Researcher: The target is the molybdopterin synthase sulfur carrier subunit from Trichuris.

Target sequence: MDVDASTEQSQIFVKLLFFASARELAHCSSVRLPISIQAAHRKLTGGELKAFIVERFPRLTSIAESCLLAVALNYVDTDDSVELYDGVEVALIPPISGG

Starting binder: SEIKRLAKELLKEFREFKKTKPSSKEIEKFGEKMEGKLKRLKSYLKKLIKESGNPIYEDFYDILDYGLRIPSNSIIIIDFYIKFFENLLAKLNQ

Co-folded model of the target and the binder:
């Protein structure tokens, strides 16, 4: 039995974008974040996706609740279902402190 | 200043719009109506970055530039912009 290597991909890569204080805490403006194919297929909520990101970037814990989340150029609220696929863009946008 | 005046105008318009308890469709139309002013604010931020050398204004610019690519149809976006303008004005007043 011959199995195509591309059909055995165990994970996808999400393109994470970090703005403002999220960029500072993550020490990068963008990164490719691996997500298991099983997790991607579960239709995570925005809240679950945010928690997944914080698990990988614990420094974001202090701002995560206040961050706006965008997936594929659509804003996502905590209870919204998100669609994840290889190369999808996910942005984490904190409020900017004025003072 | 022109940026401060525009930010105050936008803040007032967004706050008044929020009070109407708008539907998702009304939010989308409001976003289209405000697009010109938001693009003008982005232009003023670009000038301010050059003139001030303060990197915080790059953060405001980057967020606004990104947000202009995203359709607005949820009240959470209106709330976000209200905070955005409040925080920008607070920084401009320093």
């Amino acid at each position: 039995m011959d199995v195509d290597a591309s059909t055995e991909q165990s994970q996808i890569f999400v393109k994470l974008l970090f703005f403002a204080s999220a960029r500072e805490l993550a020490h990068c403006s963008s990164v490719r974040l691996p997500i298991s194919i099983q997790a991607a297929h579960r239709k995570l909520t925005g809240g679950e996706l945010k928690a997944f990101i914080v698990e990988r970037f614990p420094r974001l814990t202090s701002i995560a609740e206040s961050c706006l989340l965008a997936v594929a150029l659509n804003y996502v609220d905590t209870d919204d279902s998100v669609e994840l696929y290889d190369g999808v863009e996910v942005a984490l946008i904190p409020p900017i402190s004025g003072g | 200043s022109e940026i401060k005046r525009l930010a105050k105008e936008l803040l007032k318009e967004f706050r008044e719009f929020k009070k109407t308890k708008p539907s998702s469709k009304e939010i989308e139309k409001f976003g289209e109506k405000m697009e010109g002013k938001l693009k003008r604010l982005k232009s003023y931020l670009k000038k301010l970055i050059k003139e001030s050398g303060n990197p915080i204004y790059e953060d405001f610019y980057d967020i606004l530039d990104y947000g202009l690519r995203i359709p607005s149809n949820s009240i959470i976006i209106i709330d976000f912009y209200i905070k955005f303008f409040e925080n920008l004005l607070a920084k401009l007043n320093q």

Modeller: Every structure and binding outcome here is computed rather than measured.

Researcher: Is binding lost when the binder takes phenylalanine 60 to tyrosine, tyrosine 66 to asparagine, isoleucine 76 to alanine and asparagine 87 to serine?

Modeller: Yes, predicted binding declines sharply. In the starting binder, our parent, Tyr66 on helix 3 lies against the target's Leu17, Phe19, Leu73, Ala91 and Ile93 and hydrogen-bonds to its Glu89. Small, polar Asn66 only grazes that greasy patch, and the binder shifts. That probably hurts, though four replacements share the result.

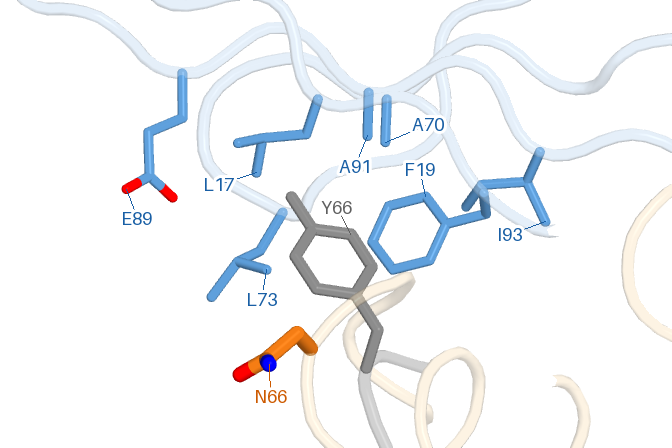
Tyrosine 66 to asparagine near target Phe19, Leu73 and Glu89, with the old side chain gray, the new one orange and target residues blue. Each close-up shows one of several predicted models, with close polar atoms joined by dashes; the text counts only contacts that most of the models share.

Researcher: Should the mutant with aspartate 59 to phenylalanine and phenylalanine 60 to leucine keep, gain or lose binding?

Modeller: It is likely to lose a great deal, and no reliable pose emerges. In the parent's helix 3, Asp59 forms a salt bridge with target Arg23, and Phe60 rests on target Ile96. Phenylalanine cannot replace that charge pairing, although the smaller leucine may also matter.

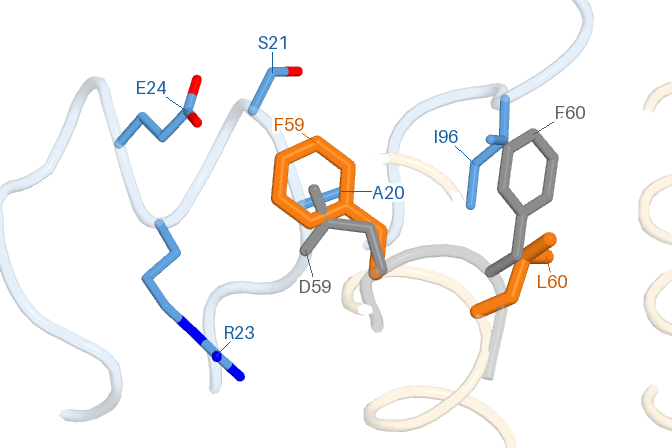
Aspartate 59 to phenylalanine and phenylalanine 60 to leucine, near target Arg23 and Ile96.

Researcher: True or false: with isoleucine 56 to proline, phenylalanine 60 to tyrosine, tyrosine 66 to tryptophan and alanine 90 to leucine, the binder falls behind the parent.

Modeller: True, it is predicted to bind far less well. Trp66 covers much of the target's greasy patch but misses Leu17 and the hydrogen bond to Glu89. Pro56 lets go of target Ile96 and may distort helix 3. Tyr60 adds a hydrogen bond to the backbone of target Ser97, apparently without compensating.

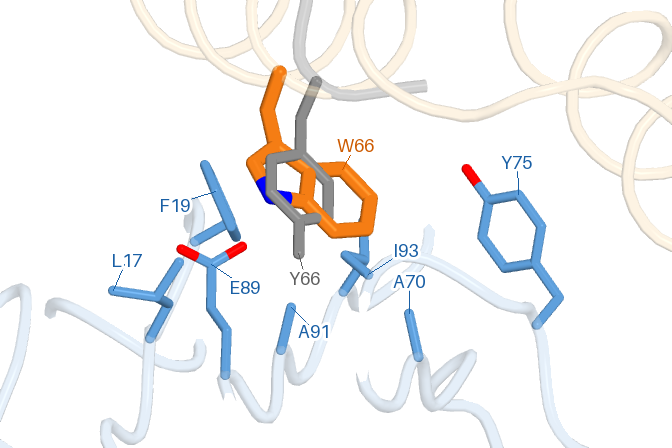
Tyrosine 66 to tryptophan among target Phe19, Tyr75 and Ile93.

Researcher: Do aspartate 62 to phenylalanine and tyrosine 66 to isoleucine do anything to binding?

Modeller: Yes, they greatly weaken it in the prediction, leaving the binder's placement uncertain. Both original side chains touch target Phe19. The replacements are hydrophobic, so greasiness alone seems insufficient; branched isoleucine may lack the ring's reach.

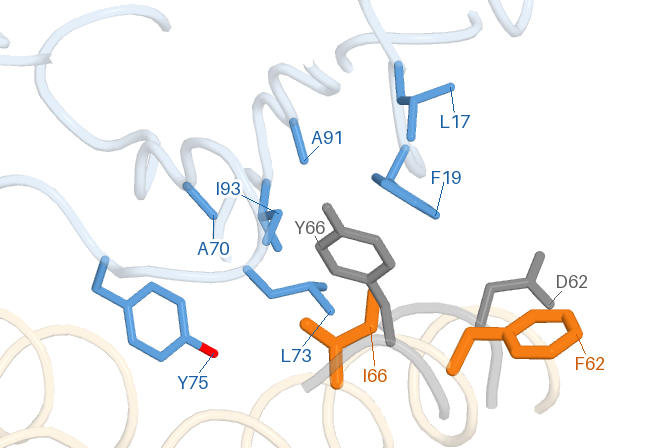
Aspartate 62 to phenylalanine and tyrosine 66 to isoleucine, near target Phe19 and Leu73.

Researcher: Do tyrosine 66 to lysine and isoleucine 70 to glycine compromise binding?

Modeller: Yes, severely, as modelled. Lys66 retains only target Phe19 from the ring's partners. In the binder's following loop, Ile70 leans on target Leu73 and Tyr75, whereas Gly70 offers just a backbone hydrogen bond to Tyr75. Both replacements give up hydrophobic cover, a plausible cause.

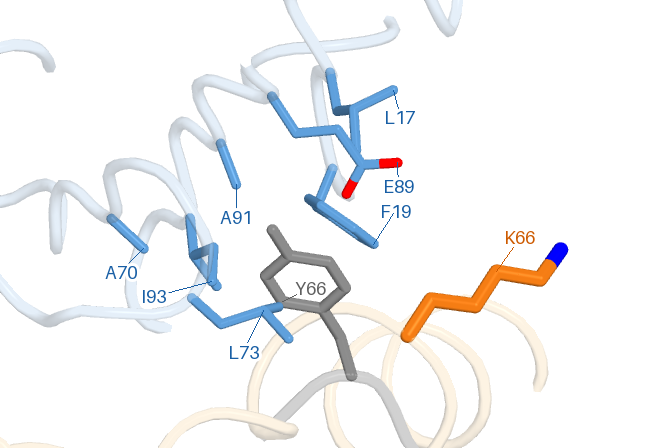
Tyrosine 66 to lysine beside target Phe19, Leu73 and Glu89.

Researcher: Is binding lost with tyrosine 66 to tryptophan, glycine 67 to glutamine, isoleucine 70 to valine and alanine 90 to serine?

Modeller: Yes, computed binding declines, though less than in the earlier tryptophan mutant. Trp66 again misses target Leu17 and Glu89. Val70 keeps isoleucine's partners and Gln67 hydrogen-bonds to target Tyr75, but Ser90 loses alanine's contact with target Gly98. The two mutants differ too much to explain the milder fall.

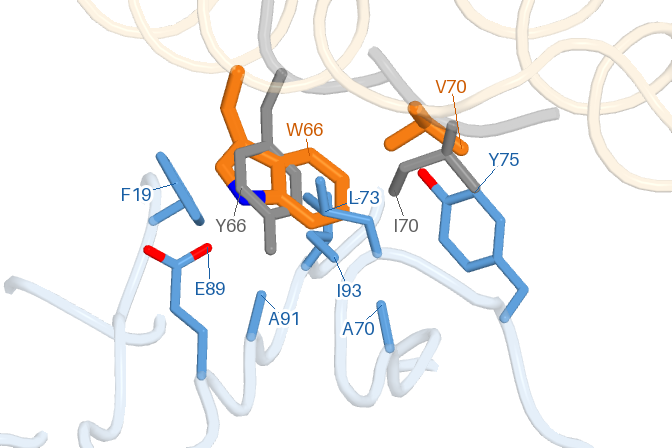
Tyrosine 66 to tryptophan and isoleucine 70 to valine, near target Leu73 and Tyr75.

Researcher: What is expected of tyrosine 66 to histidine with lysine 91 to glycine: binding kept, gained or lost?

Modeller: Likely lost to a clear degree. The smaller, more polar His66 ring holds only target Phe19. Binder position 91 merely brushes the target's tail either way, suggesting the ring matters more. Still, glycine could loosen helix 4, and the neighbouring binder Ala90 leaves target Gly98.

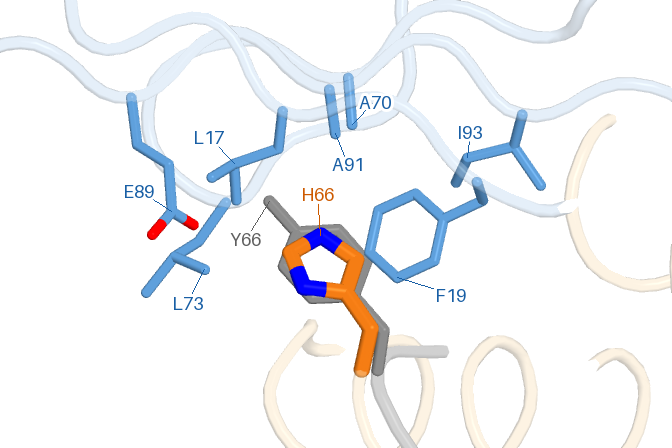
Tyrosine 66 to histidine near target Phe19, Leu73 and Ile93.

Researcher: True or false: tyrosine 66 to lysine, isoleucine 76 to histidine, asparagine 87 to serine and glutamine 94 to threonine leave binding below the parent's.

Modeller: True, far below in the prediction, with no trustworthy arrangement of the pair. Besides Tyr66, this replaces Ile76, which touches target Leu68 and Asp77, and shortens Asn87 and Gln94, which hydrogen-bond to the backbone of target Ile96 and Gly98 respectively. Several supports may fail together.

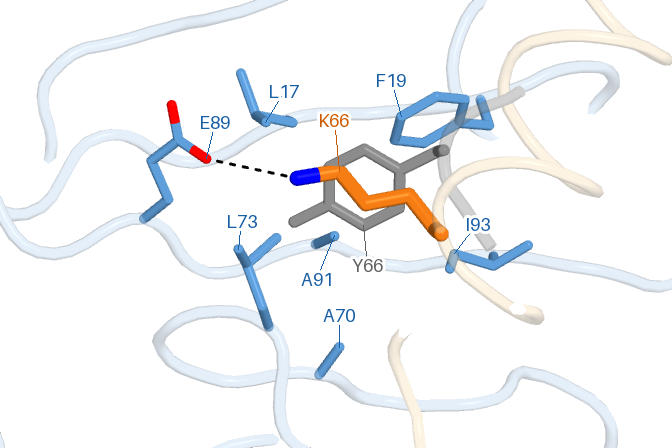
Tyrosine 66 to lysine near target Leu17, Phe19 and Glu89.

Researcher: Do lysine 18 to arginine, isoleucine 70 to leucine, proline 71 to lysine and isoleucine 76 to proline affect binding at all?

Modeller: Yes, they strengthen predicted binding, and this mutant becomes the parent. Lys71 forms a backbone-to-backbone hydrogen bond with target Leu73, perhaps helped by removing proline, which has no amide hydrogen to donate. Leu70 keeps target Leu73 but leaves Tyr75, which Pro76 now meets. Binder Arg69 pairs with target Glu89, while Tyr66 loses its bond there and gains target Ala70. Arg18, on helix 1, makes no lasting contact. No single replacement can take the credit.

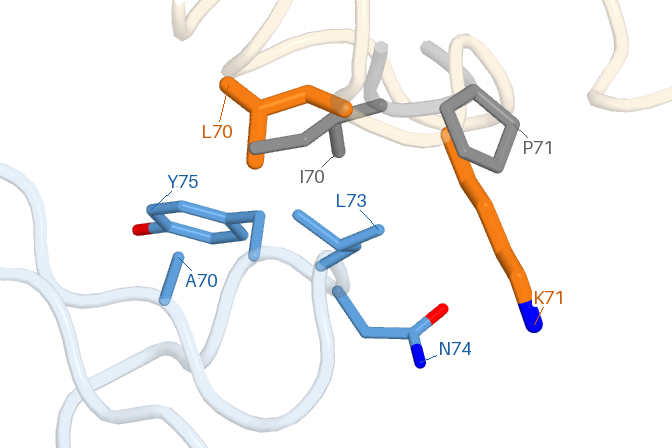
Isoleucine 70 to leucine and proline 71 to lysine, beside target Leu73, Asn74 and Tyr75.

Researcher: Do proline 76 to phenylalanine and asparagine 87 to tryptophan compromise binding?

Modeller: Yes, the prediction is worse. Phe76 touches target Tyr75, as proline does. Trp87 lies against target Pro95 and Ile96 but drops asparagine's hydrogen bond to the Ile96 backbone. That exposed backbone may prefer a polar partner to added bulk.

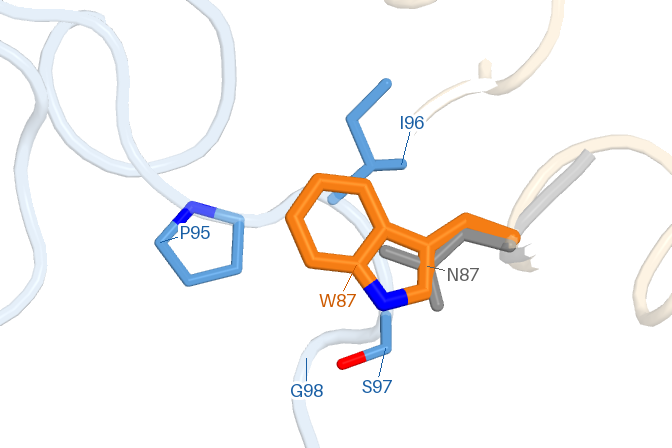
Asparagine 87 to tryptophan near target Pro95 and Ile96.

Researcher: Is binding lost with isoleucine 63 to valine and asparagine 87 to glutamine?

Modeller: No, it is predicted to be preserved, and the parent stays. Val63, on helix 3, still touches target Phe19, Ile93 and Ile96. Gln87 keeps the hydrogen bond to the Ile96 backbone. Each retains the original chemistry, which probably explains the tolerance.

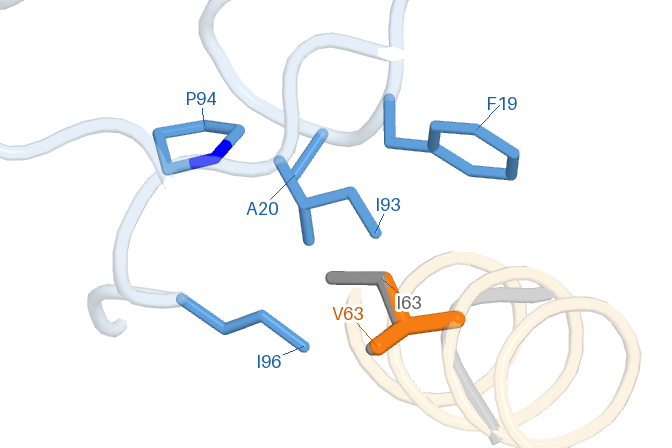
Isoleucine 63 to valine among target Phe19, Ile93 and Ile96.

Researcher: Would leucine 70 to tyrosine with glutamine 94 to methionine keep, gain or lose binding?

Modeller: It is likely to lose heavily. Tyr70 touches target Leu73 as leucine does, but binder Tyr66 slips off target Ala70. At the binder's end, Met94 loses glutamine's hydrogen bond to the backbone of target Gly98. Either could contribute, though these modest changes don't fully explain so large a drop.

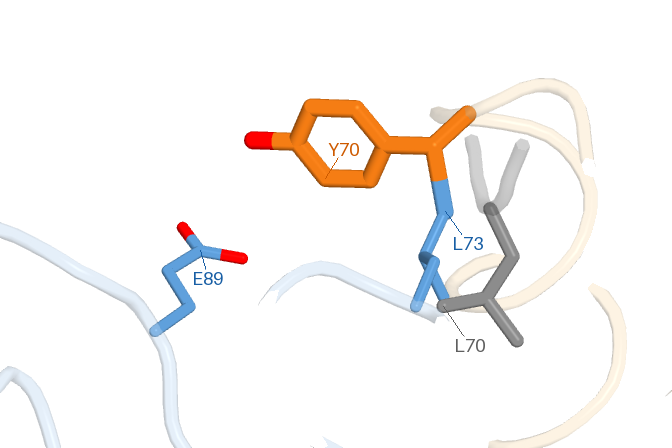
Leucine 70 to tyrosine near target Leu73 and Glu89, with the parent laid onto the mutant's pose.

Researcher: True or false: with tyrosine 66 to arginine and glutamine 94 to serine, the binder no longer matches the parent.

Modeller: True, its computed binding is much poorer. Arg66 makes a salt bridge with target Glu89 but gives up Leu17, Ala70 and Ala91. Binder Asp62 and Ile63 come off target Phe19, and Ser94 loses the bond to target Gly98. A new charge pair seems a poor trade for all that.

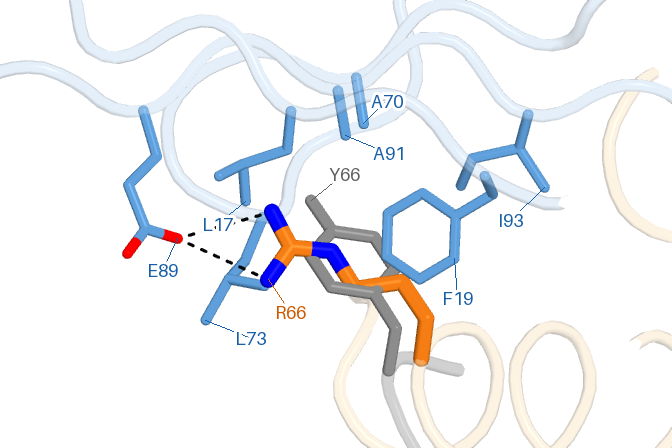
Tyrosine 66 to arginine near target Phe19, Leu73 and Glu89.

Researcher: Do glycine 67 to leucine and lysine 83 to asparagine do anything to binding?

Modeller: Yes, they strengthen it in the prediction, so both pass into a new parent. Leu67 only skims target Leu68, and Asn83 is barely in reach of target Pro95 and Ile96. The gains lie nearby: binder Lys71, Ile77 and Phe80 settle against target Leu73, Leu68 and Pro95 respectively, although Tyr66 leaves target Leu17. The effect may be indirect, perhaps because leucine steadies helix 3 better than glycine.

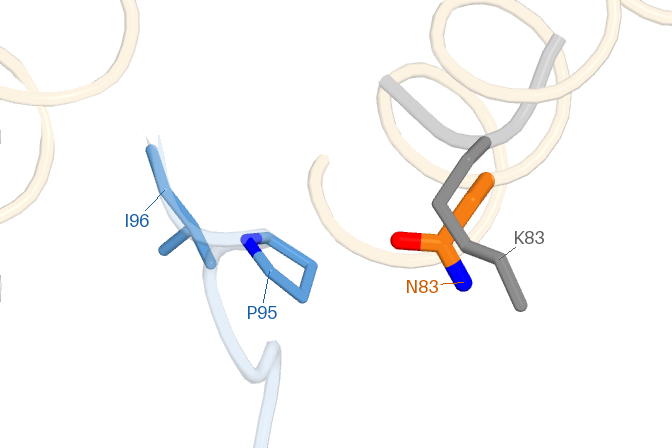
Lysine 83 to asparagine beside target Pro95 and Ile96.

Researcher: Do leucine 70 to isoleucine and asparagine 87 to serine compromise binding?

Modeller: No, the mutant is predicted to roughly match the parent, which we keep. Ile70 still touches target Leu73. Ser87 loses asparagine's contacts with target Ser97 and Gly98 but keeps the hydrogen bond to the Ile96 backbone, which may be enough. Serine is therefore an unlikely sole cause of the earlier declines that include it.

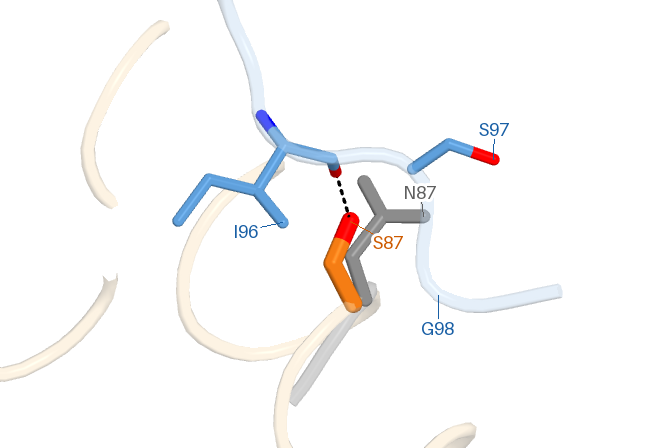
Asparagine 87 to serine along target Ile96, Ser97 and Gly98.

Researcher: Is binding lost with aspartate 59 to asparagine, tyrosine 66 to aspartate, leucine 67 to phenylalanine and lysine 71 to phenylalanine?

Modeller: Yes, predicted binding falls steeply, and no dependable complex forms. Asn59 lacks the charge that pairs with target Arg23. Asp66 would put a negative charge on the hydrophobic patch, near target Glu89. Both look costly, but without a pose I cannot separate them from the two phenylalanines.

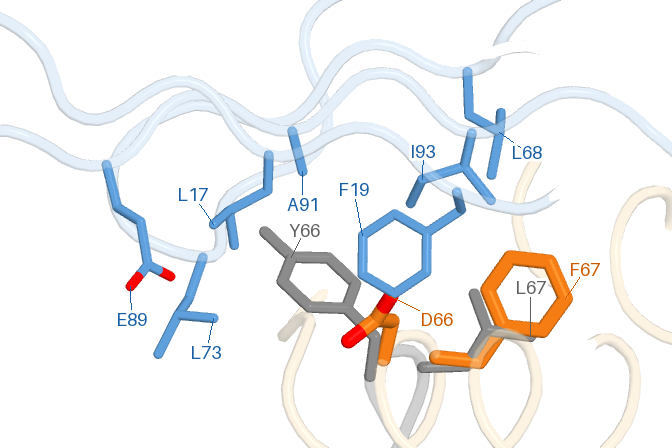
Tyrosine 66 to aspartate and leucine 67 to phenylalanine near target Phe19, Leu68 and Glu89, with the mutant laid onto the parent's pose.

Researcher: Are isoleucine 63 to arginine and leucine 70 to phenylalanine expected to keep, gain or lose binding?

Modeller: They are likely to lose much of it. Arg63 hydrogen-bonds to the backbone of target Pro94 but abandons Phe19, bringing charge into a greasy site. Phe70 reaches more of the target, adding Leu68, Ala70 and Tyr75, while binder Tyr66 leaves Ala70 and regains its bond to target Glu89. I suspect misplaced charge or crowding outweighs the extra contacts.

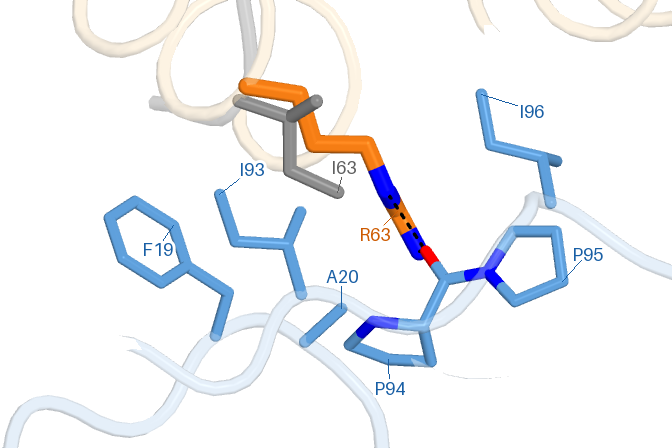
Isoleucine 63 to arginine among target Phe19, Ile93 and Pro94.

Researcher: Which design comes out best?

Modeller: The current parent, which is predicted to bind better than the start and has a confidently modelled interface. It carries lysine 18 to arginine, glycine 67 to leucine, isoleucine 70 to leucine, proline 71 to lysine, isoleucine 76 to proline and lysine 83 to asparagine.

Final binder: SEIKRLAKELLKEFREFRKTKPSSKEIEKFGEKMEGKLKRLKSYLKKLIKESGNPIYEDFYDILDYLLRLKSNSIPIIDFYINFFENLLAKLNQ

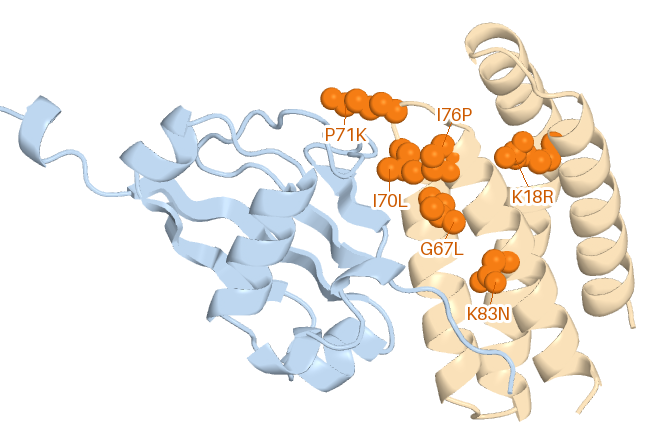
The final complex, with the target pale blue, the binder pale orange and side chains that differ from the start as orange spheres.

Researcher: What does this target want from a binder?

Modeller: The predictions favor hydrophobic cover over the target's Phe19, Leu73, Ala91 and Ile93. That means tyrosine at binder position 66, since every mutant replacing it fares worse, albeit always with other replacements. Isoleucine or valine suits binder position 63, and leucine or isoleucine suits 70. Binder Ile56 and Phe60 cover target Ile96, while Pro76, Ile77 and Phe80 spread across target Tyr75, Leu68 and Pro95.

Around that core, they favor binder Asp59 opposite target Arg23, a backbone hydrogen bond from binder position 71 to target Leu73, and polar partners for the backbone of the target's tail: asparagine, glutamine or serine at binder position 87, and glutamine at 94. They argue against charge at binder positions 63 and 66 and, more tentatively, large rings at 70 and 87.